Mutations in an antibody Fv modelled against tyrosyl-tRNA synthetase

The surface covered by the antibody Fv was a short helix and nearby loops of a tyrosyl-tRNA synthetase from the Terrabacteria group, whose sequence here may represent a single domain. The helix began with serines and a glutamate and continued through arginines and a lysine, making a polar, largely basic patch. All structures were computed, and each effect reported here reflects a model's assessment of the interface, not a measurement.

Target sequence: MLEFCLGEVTFPVKLAYLLSASGLCPSSSEGRRQIKGGAVRLDGDHLEDINGEYTQPGDLEGKVLQVGKKKFIRFTVD

Starting design: VH: EVQLVQSGAEVKKPGESLKISCQAFGYTDTDYFIEWIRQMPGQGLEWIGLIFLSDSDTNYNENFKGQATLSADKSSSTAYLQWSSLKASDTAMYFCAREDYSYGYGFAFAYWGQGTMVTVSS VL: DVVMTQTPLSLPVTPGEPASISCTSGQSLVDSDGNTLLHWYLQKPGQSPKLLIYKVSNRASGVPDRFSGSGSGTDFTLKISRVEAEDVGVYFCSQRLGDPATFGQGTKLEIK

This is the structural model for those sequences.
């Protein structure tokens, strides 16, 4: 499974930006489209807030972000 | 019901700038894209870019970066397309459009504005 | 950018006869969830485009059942079983796999 280091983004961070920065989506606008389409999950839970935001790395560390059935990335803090 | 109403036709000279608007009605929030598509006379459709209304996040067709600028006023549900230093080849009908996020329409453009004709001539 | 190619570009038809429009994409239009993101629009004279068919074969609200879409992967077809005068306009296929959205060149359907 591919990993993404949370040290590469500045908090607070939009979910849509995380989708782009992690490479799961080619842009944040595509990320928002996937959220609206019901394709985005974090540790298996649907994320439906197109304006979703995270304030600290601890909210995400070790969790798996997913787009559709085939695209996955795990967050790290290193 | 969703409605997109665009500003009126414009006649411009080369080198002038353009700012046209697209106001959305029939919504309960601002969490959607307004997208811009142009059609030069007798030709097909070109996607210009999109803006997310609630925070003004944008994505542009690479062919129009540096020419087109998208902005929004979320309080009035209005998106704007600005075009710097117009050329005669920018003469076109400019449409705004929006997806319908319900029922998995595959991000198709379900709603279109009436179009704004922009004529650029000497 | 995903190239969309339509044939024919001009389609004169006698009323009551069938019509068929072909669209091919430069890559598969199937997304990661298995949806095929190919759409058809009709632009009647003097009007904005309107959604006609979404996701290959689904008719938009109010679209008569004489319109049908089919295809898979990269090859798609729009059929009109019996053309009526109100069907005149330019038909565009389009993909929405991502940004930018891209369109075929358009097929101008005219009554002979």
């Amino acid at each position: 499974m591919l990993e993404f280091c949370l040290g590469e983004v500045t908090f607070p961070v939009k979910l849509a930006y995380l989708l782009s920065a992690s490479g799961l989506c080619p842009s944040s606008s595509e990320g928002r489209r996937q959220i609206k389409g019901g394709a985005v999950r974090l540790d298996g839970d649907h994320l439906e807030d197109i304006n979703g935001e995270y304030t600290q790395p601890g909210d995400l560390e070790g969790k798996v972000l997913q787009v559709g059935k085939k695209k996955f990335i795990r967050f790290t803090v290193d | 019901e969703v409605q997109l109403v665009q500003s009126g036709a414009e006649v411009k000279k080369p080198g002038e700038s353009l700012k046209i608007s697209c106001q959305a009605f029939g919504y309960t929030d601002t969490d959607y894209f307004i997208e811009w598509i142009r059609q030069m006379p007798g030709q097909g459709l070109e996607w210009i870019g999109l803006i997310f209304l609630s925070d003004s996040d944008t994505n542009y067709n690479e062919n129009f970066k540096g020419q087109a600028t998208l902005s929004a006023d979320k309080s009035s549900s209005t998106a704007y397309l600005q075009w710097s230093s117009l050329k005669a080849s920018d003469t076109a009908m400019y449409f705004c459009a929006r997806e319908d996020y319900s029922y998995g329409y595959g991000f198709a453009f379900a709603y279109w504005g009436q179009g704004t004709m922009v004529t650029v001539s000497s | 950018d995903v190239v969309m190619t339509q044939t024919p570009l001009s389609l004169p038809v006698t009323p009551g006869e069938p019509a068929s429009i072909s669209c091919t994409s430069g890559q598969s239009l199937v997304d990661s969830d298995g949806n095929t993101l190919l759409h058809w629009y009709l632009q009647k004279p003097g009007q904005s485009p309107k959604l006609l068919i979404y996701k290959v074969s689904n008719r938009a609200s109010g679209v008569p059942d004489r319109f049908s879409g089919s295809g898979s992967g990269t090859d798609f077809t729009l059929k009109i079983s019996r053309v009526e005068a109100e069907d005149v306009g330019v038909y565009f296929c389009s993909q929405r796999l991502g940004d930018p959205a891209t369109f075929g060149q358009g097929t101008k359907l005219e009554i002979k």

Residues were numbered sequentially along each chain, not by an antibody numbering scheme. In the starting model, heavy-chain D55 and D57 formed salt bridges with target R32, and heavy-chain F33 and F52 packed against the same arginine. Target R33 paired with heavy-chain E99 and light-chain D99 and lay against heavy-chain F107. Each variant was made from, and compared with, the best design up to that point, called the working design.

The first variant combined light-chain R96L and D99T, and it ranked worse than the starting design. Light-chain R96, in CDR-L3, had placed a positive charge near target R33. Light-chain D99, in the same loop, had formed a salt bridge with R33 and hydrogen bonds with target S29 and, through backbone, E30. The variant could not be placed with confidence, so its contacts were unknown. Losing the carboxylate may have outweighed any relief of repulsion.

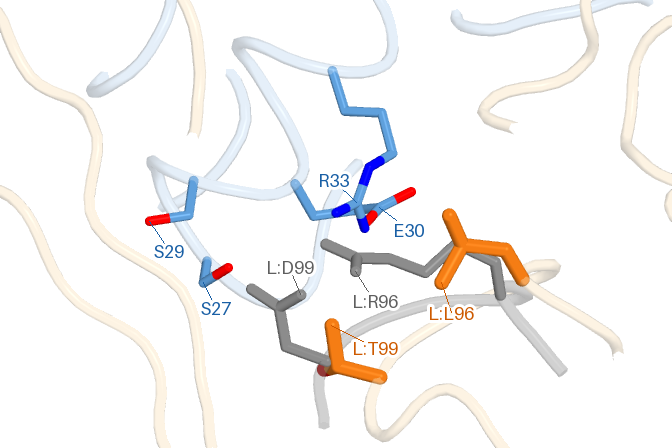
Light-chain D99T and R96L near target S27, S29, E30 and R33, with old side chains gray, new ones orange and target residues blue. Each close-up shows one of several predicted models, with close polar atoms joined by dashes; only those that persist from model to model count as bonds in the text.

Heavy-chain D31W, F33N and E99D together were predicted to destabilize the complex severely. In CDR-H1, D31 had touched target I50 and hydrogen-bonded to N51, while F33 had packed against target S29 and R32. In CDR-H3, E99 had paired with target R33. No reliable pose emerged. Removing an aromatic ring, shortening an acid and adding a bulky indole were all plausible causes.

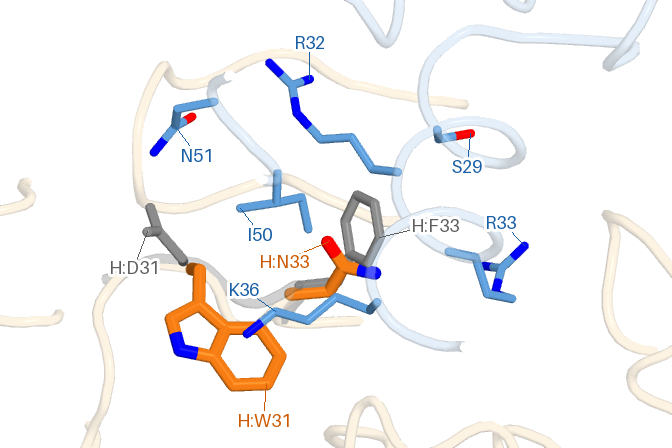
Heavy-chain D31W and F33N, laid onto the earlier design's pose, with target S29, R32, I50 and N51.

Pairing heavy-chain N59T with light-chain D99G sharply reduced predicted binding. Heavy-chain N59, in CDR-H2, had lain at the fringe of target S27 and S29. The binding geometry became uncertain, but glycine has no side chain to replace the light-chain aspartate's salt bridge to target R33, which made it the likelier source of the loss.

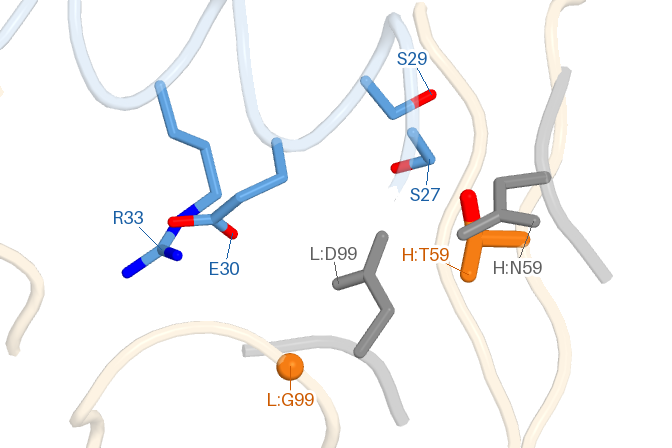
Light-chain D99G and heavy-chain N59T beside target S27, S29, E30 and R33.

A variant carrying heavy-chain T30D with light-chain L37Y and D99T ranked far worse. Neither heavy-chain T30 nor light-chain L37, both in CDR1 loops, had made steady contact with the target, and the model found no dependable arrangement for the variant. The acid facing target R33 was again missing. The drop exceeded that of the earlier D99T variant, so the accompanying mutations probably mattered too.

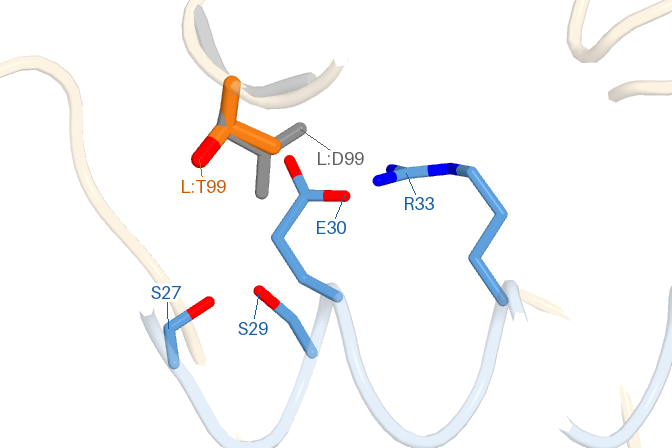
Light-chain D99T, laid onto the earlier design's pose, near target S27, S29, E30 and R33.

Heavy-chain Y101Q with light-chain G98V improved predicted binding and became the working design. In CDR-H3, the tyrosine had packed against target K36, whereas the glutamine only grazed it. K36 instead gained a salt bridge with heavy-chain E99 and a backbone hydrogen bond with heavy-chain D100, suggesting that removal of the ring let the lysine reach polar partners. Light-chain V98 only brushed target E30, and light-chain D99 lost its hydrogen bond to target S29. The contributions of the two mutations were not separated.

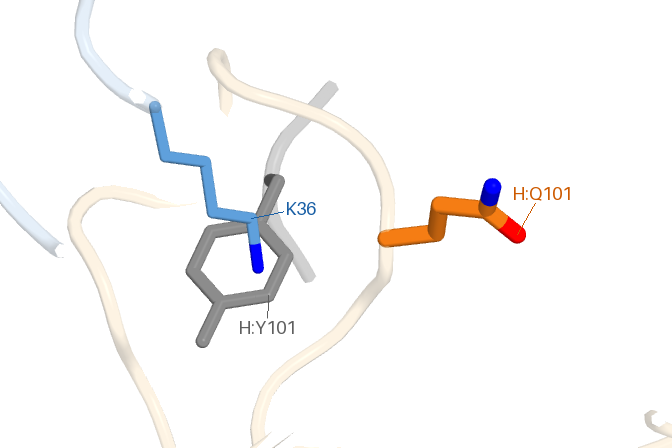
Heavy-chain Y101Q next to target K36.

Introducing heavy-chain L50H and light-chain S32N was predicted to destabilize the complex greatly. Heavy-chain L50, in CDR-H2, had packed against target S29, while light-chain S32, in CDR-L1, had only skimmed target G68 and K69. The new pose was unreliable. A rigid, polar imidazole may have fitted poorly where leucine met the helix, although the asparagine could also have contributed.

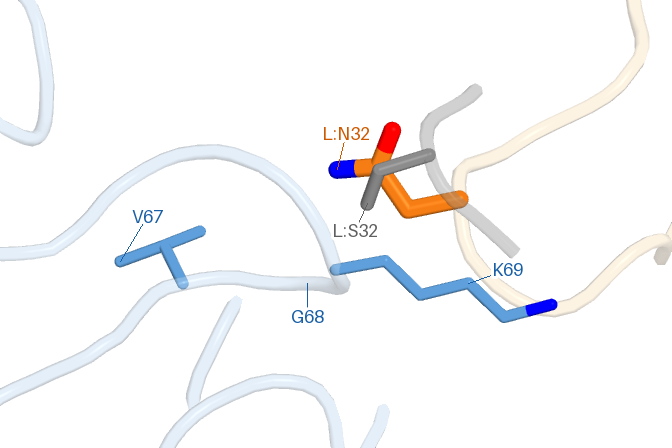
Light-chain S32N beside target V67, G68 and K69.

The combination of heavy-chain Y103G with light-chain D33N and D99E ranked better, and all three mutations were carried forward. Light-chain E99 kept the aspartate's salt bridge with target R33 and its contacts with E30, despite their like charges, and added hydrogen bonds to target S27 and S29. The extra methylene probably brought these serines within reach, while heavy-chain N59 lost a hydrogen bond to S29. Light-chain N33 formed a hydrogen bond with the backbone of target G37, which the aspartate had scarcely touched; an amide can donate to a carbonyl as a carboxylate cannot. Heavy-chain G103 gave up the tyrosine's packing on G37. Any of these changes could have contributed to the gain.

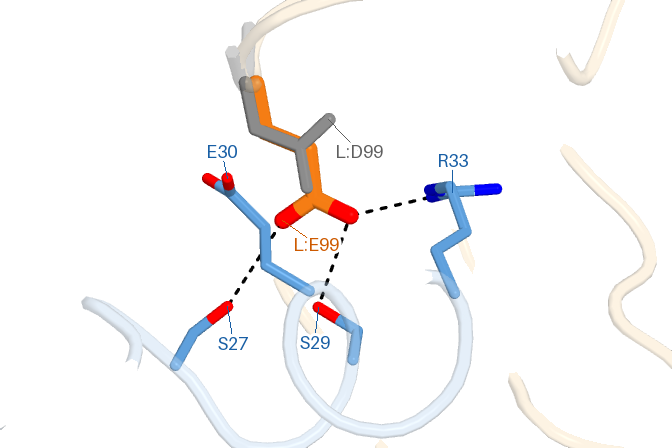
Light-chain D99E with target S27, S29, E30 and R33.

With heavy-chain D100P and F107D, both in CDR-H3, predicted binding was reduced. The proline preserved the backbone hydrogen bond to target K36. The aspartate at 107 still lay against target R33 and gained a salt bridge with it, but lost the phenylalanine's packing on K36. Heavy-chain D57 also lost its hydrogen bond to target S28. Because R33 already had acidic partners, another may have been worth less than a ring covering both basic side chains, though proline could also have strained the loop.

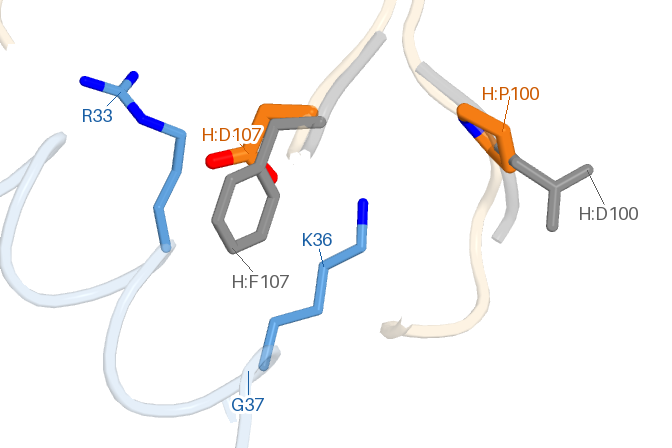
Heavy-chain F107D and D100P near target R33, K36 and G37.

Heavy-chain Q101Y and F109L, combined with light-chain E99T, ranked below the working design. The restored tyrosine made only slight contact with target K36, and heavy-chain position 109 had no steady target contact with either residue. Light-chain T99 hydrogen-bonded to target R33 but lost the salt bridge and the bonds to S27, S29 and E30. Heavy-chain N59 regained its bond to S29 and heavy-chain F107 gained packing on target G37, while heavy-chain L50 lost its packing on S29. The short, neutral threonine appeared to be an incomplete substitute for glutamate.

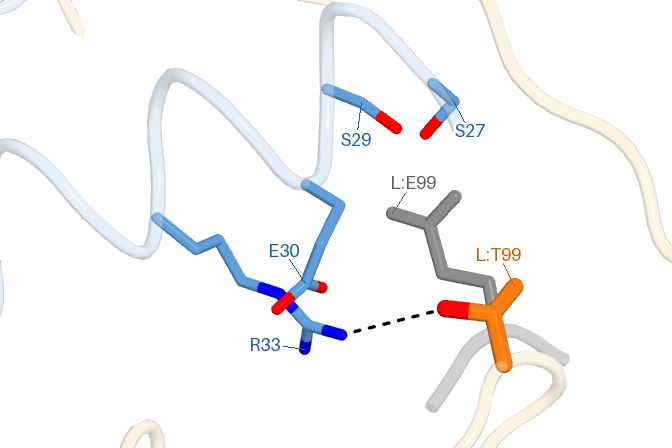
Light-chain E99T facing target S27, S29, E30 and R33.

Heavy-chain D31E and F33R produced a large fall in predicted binding. D31 had packed against target I50 and N51 and hydrogen-bonded to N51, and F33 had rested on target S29 and R32. No trustworthy pose was obtained. Arginine would have replaced the ring with a positive charge beside R32, a likely source of repulsion, while the effect of the longer acid remained unresolved.

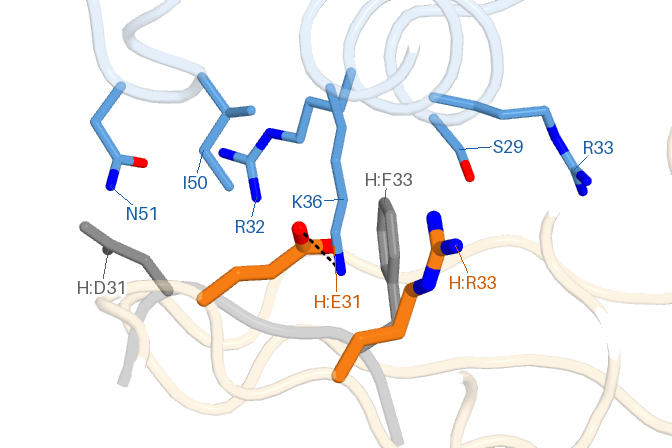
Heavy-chain D31E and F33R with target S29, R32, I50 and N51.

The variant with heavy-chain F33L and F52W also ranked far worse. Both phenylalanines had packed against target R32, with F33 also covering S29 and F52, in CDR-H2, reaching I50. The model could not settle on a binding mode. Both replacements were hydrophobic, so this pocket probably depended on shape as well: leucine lacks a flat face, and tryptophan needs more room.

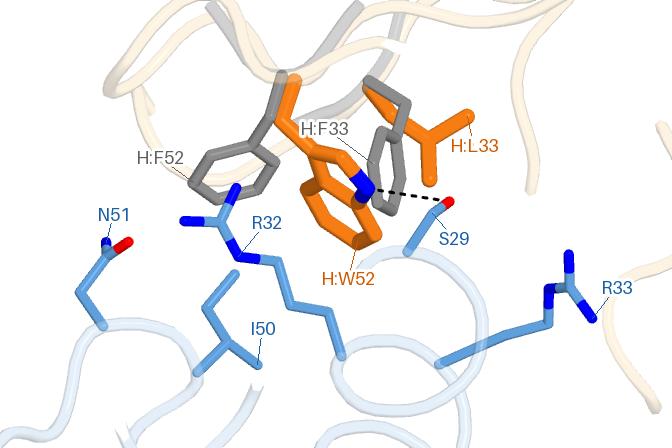
Heavy-chain F52W and F33L around target S29, R32 and I50.

Light-chain L97K and E99L were predicted to be strongly destabilizing. L97 had been marginally in contact with target E30, whereas E99 had engaged target S27, S29, E30 and R33. The variant's position on the target was uncertain. Leucine can supply neither a charge nor side-chain hydrogen bonds, and any attraction between the new lysine and E30 apparently did not compensate.

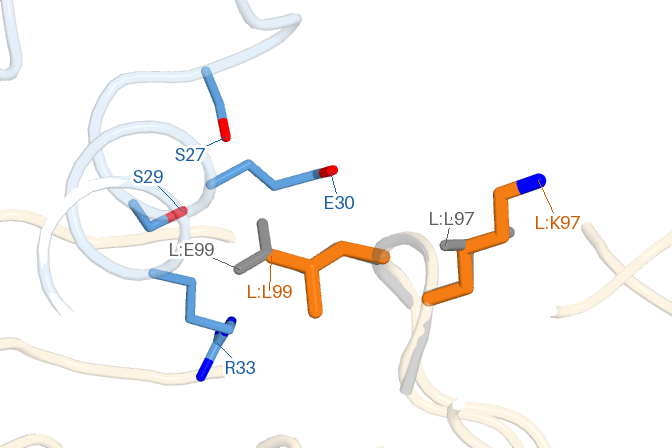
Light-chain E99L and L97K, laid onto the earlier design's pose, near target S27, S29, E30 and R33.

For light-chain S32K with E99V, predicted binding was greatly reduced. The lysine made no steady target contact, where the serine had lightly touched target Q34, A39, G68 and K69. The valine only grazed target E30, and the glutamate's hydrogen bonds and salt bridge were gone. This supported the inference that light-chain position 99 needed an acid.

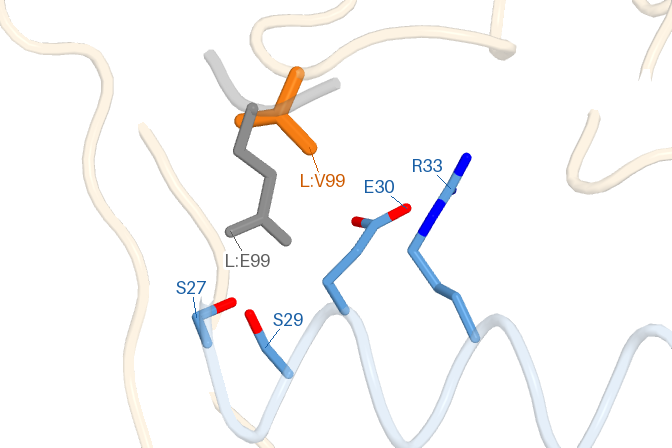
Light-chain E99V beside target S27, S29, E30 and R33.

Heavy-chain S102T and G103A, neighbors in CDR-H3, were predicted to stabilize the complex and were adopted into the working design. Threonine, like the serine before it, stayed at the margin of target K36. Alanine packed against K36, which glycine had hardly touched. Its methyl group may have covered the lysine's aliphatic stem, and either mutation could have stiffened the loop.

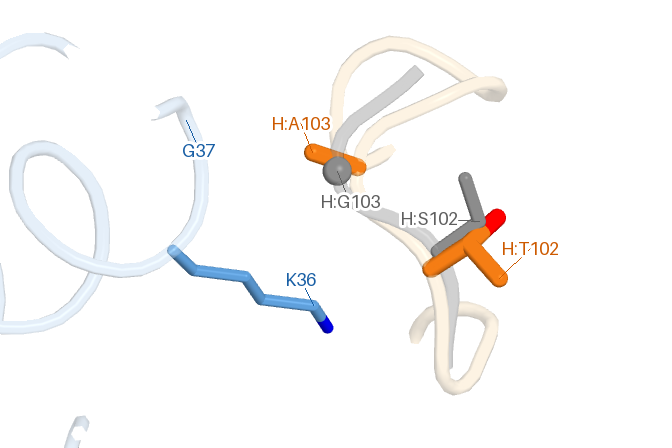
Heavy-chain G103A and S102T next to target K36 and G37.

Combining heavy-chain F33L with light-chain L97F gave a variant that ranked much worse. Heavy-chain L33 made no steady target contact, losing the ring's packing on target S29 and R32. Heavy-chain F52 gained packing on S29 and lost it on I50, as though shifting toward the vacancy. Light-chain F97 remained as peripheral to target E30 as leucine had been, so the missing heavy-chain ring was the more probable cause.

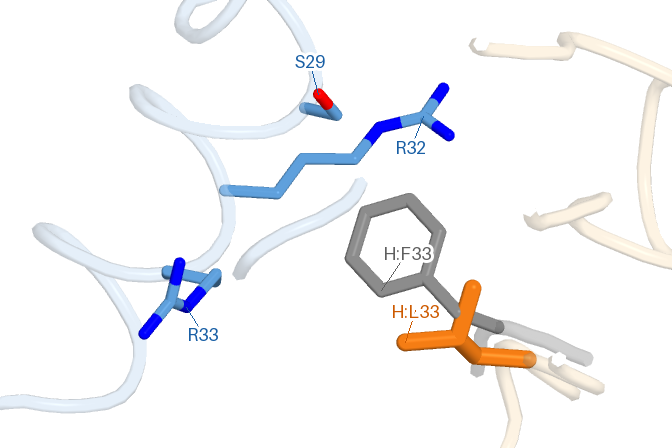
Heavy-chain F33L near target S29, R32 and R33.

The best design overall carried heavy-chain Y101Q, S102T and Y103A (by way of glycine) and light-chain D33N, G98V and D99E. It ranked far better than the starting design, and its interface was predicted with confidence.

Final design: VH: EVQLVQSGAEVKKPGESLKISCQAFGYTDTDYFIEWIRQMPGQGLEWIGLIFLSDSDTNYNENFKGQATLSADKSSSTAYLQWSSLKASDTAMYFCAREDQTAGYGFAFAYWGQGTMVTVSS VL: DVVMTQTPLSLPVTPGEPASISCTSGQSLVDSNGNTLLHWYLQKPGQSPKLLIYKVSNRASGVPDRFSGSGSGTDFTLKISRVEAEDVGVYFCSQRLVEPATFGQGTKLEIK

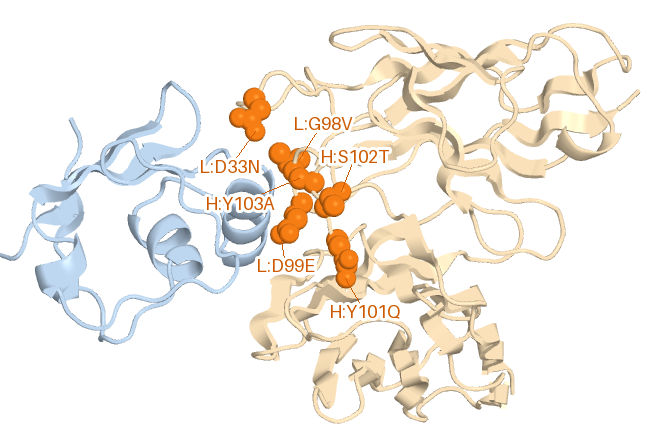
The final complex, with the target pale blue, the binder pale orange and side chains that differ from the start as orange spheres.

Overall, the predictions favored a binder that met the target's basic helix with both acids and aromatic rings. Target R32 was held by heavy-chain D55 and D57, which were never varied, and by the phenylalanines at heavy-chain 33 and 52. Target R33 was met by heavy-chain E35, E99 and F107 and by an acid at light-chain 99, preferably a glutamate long enough to bond with target S27 and S29 as well. Around target K36 and G37, the favored designs had heavy-chain E99 paired with the lysine, glutamine and alanine in place of the tyrosines at heavy-chain 101 and 103, and an amide at light-chain 33.

The predictions argued against a neutral residue at light-chain 99 and against replacing heavy-chain F33, since every such variant ranked lower. With less evidence, they also disfavored trading heavy-chain F107 for an acid, enlarging heavy-chain F52 or putting histidine in place of heavy-chain L50. Because no mutation was tested alone, these preferences remained inferences from combinations.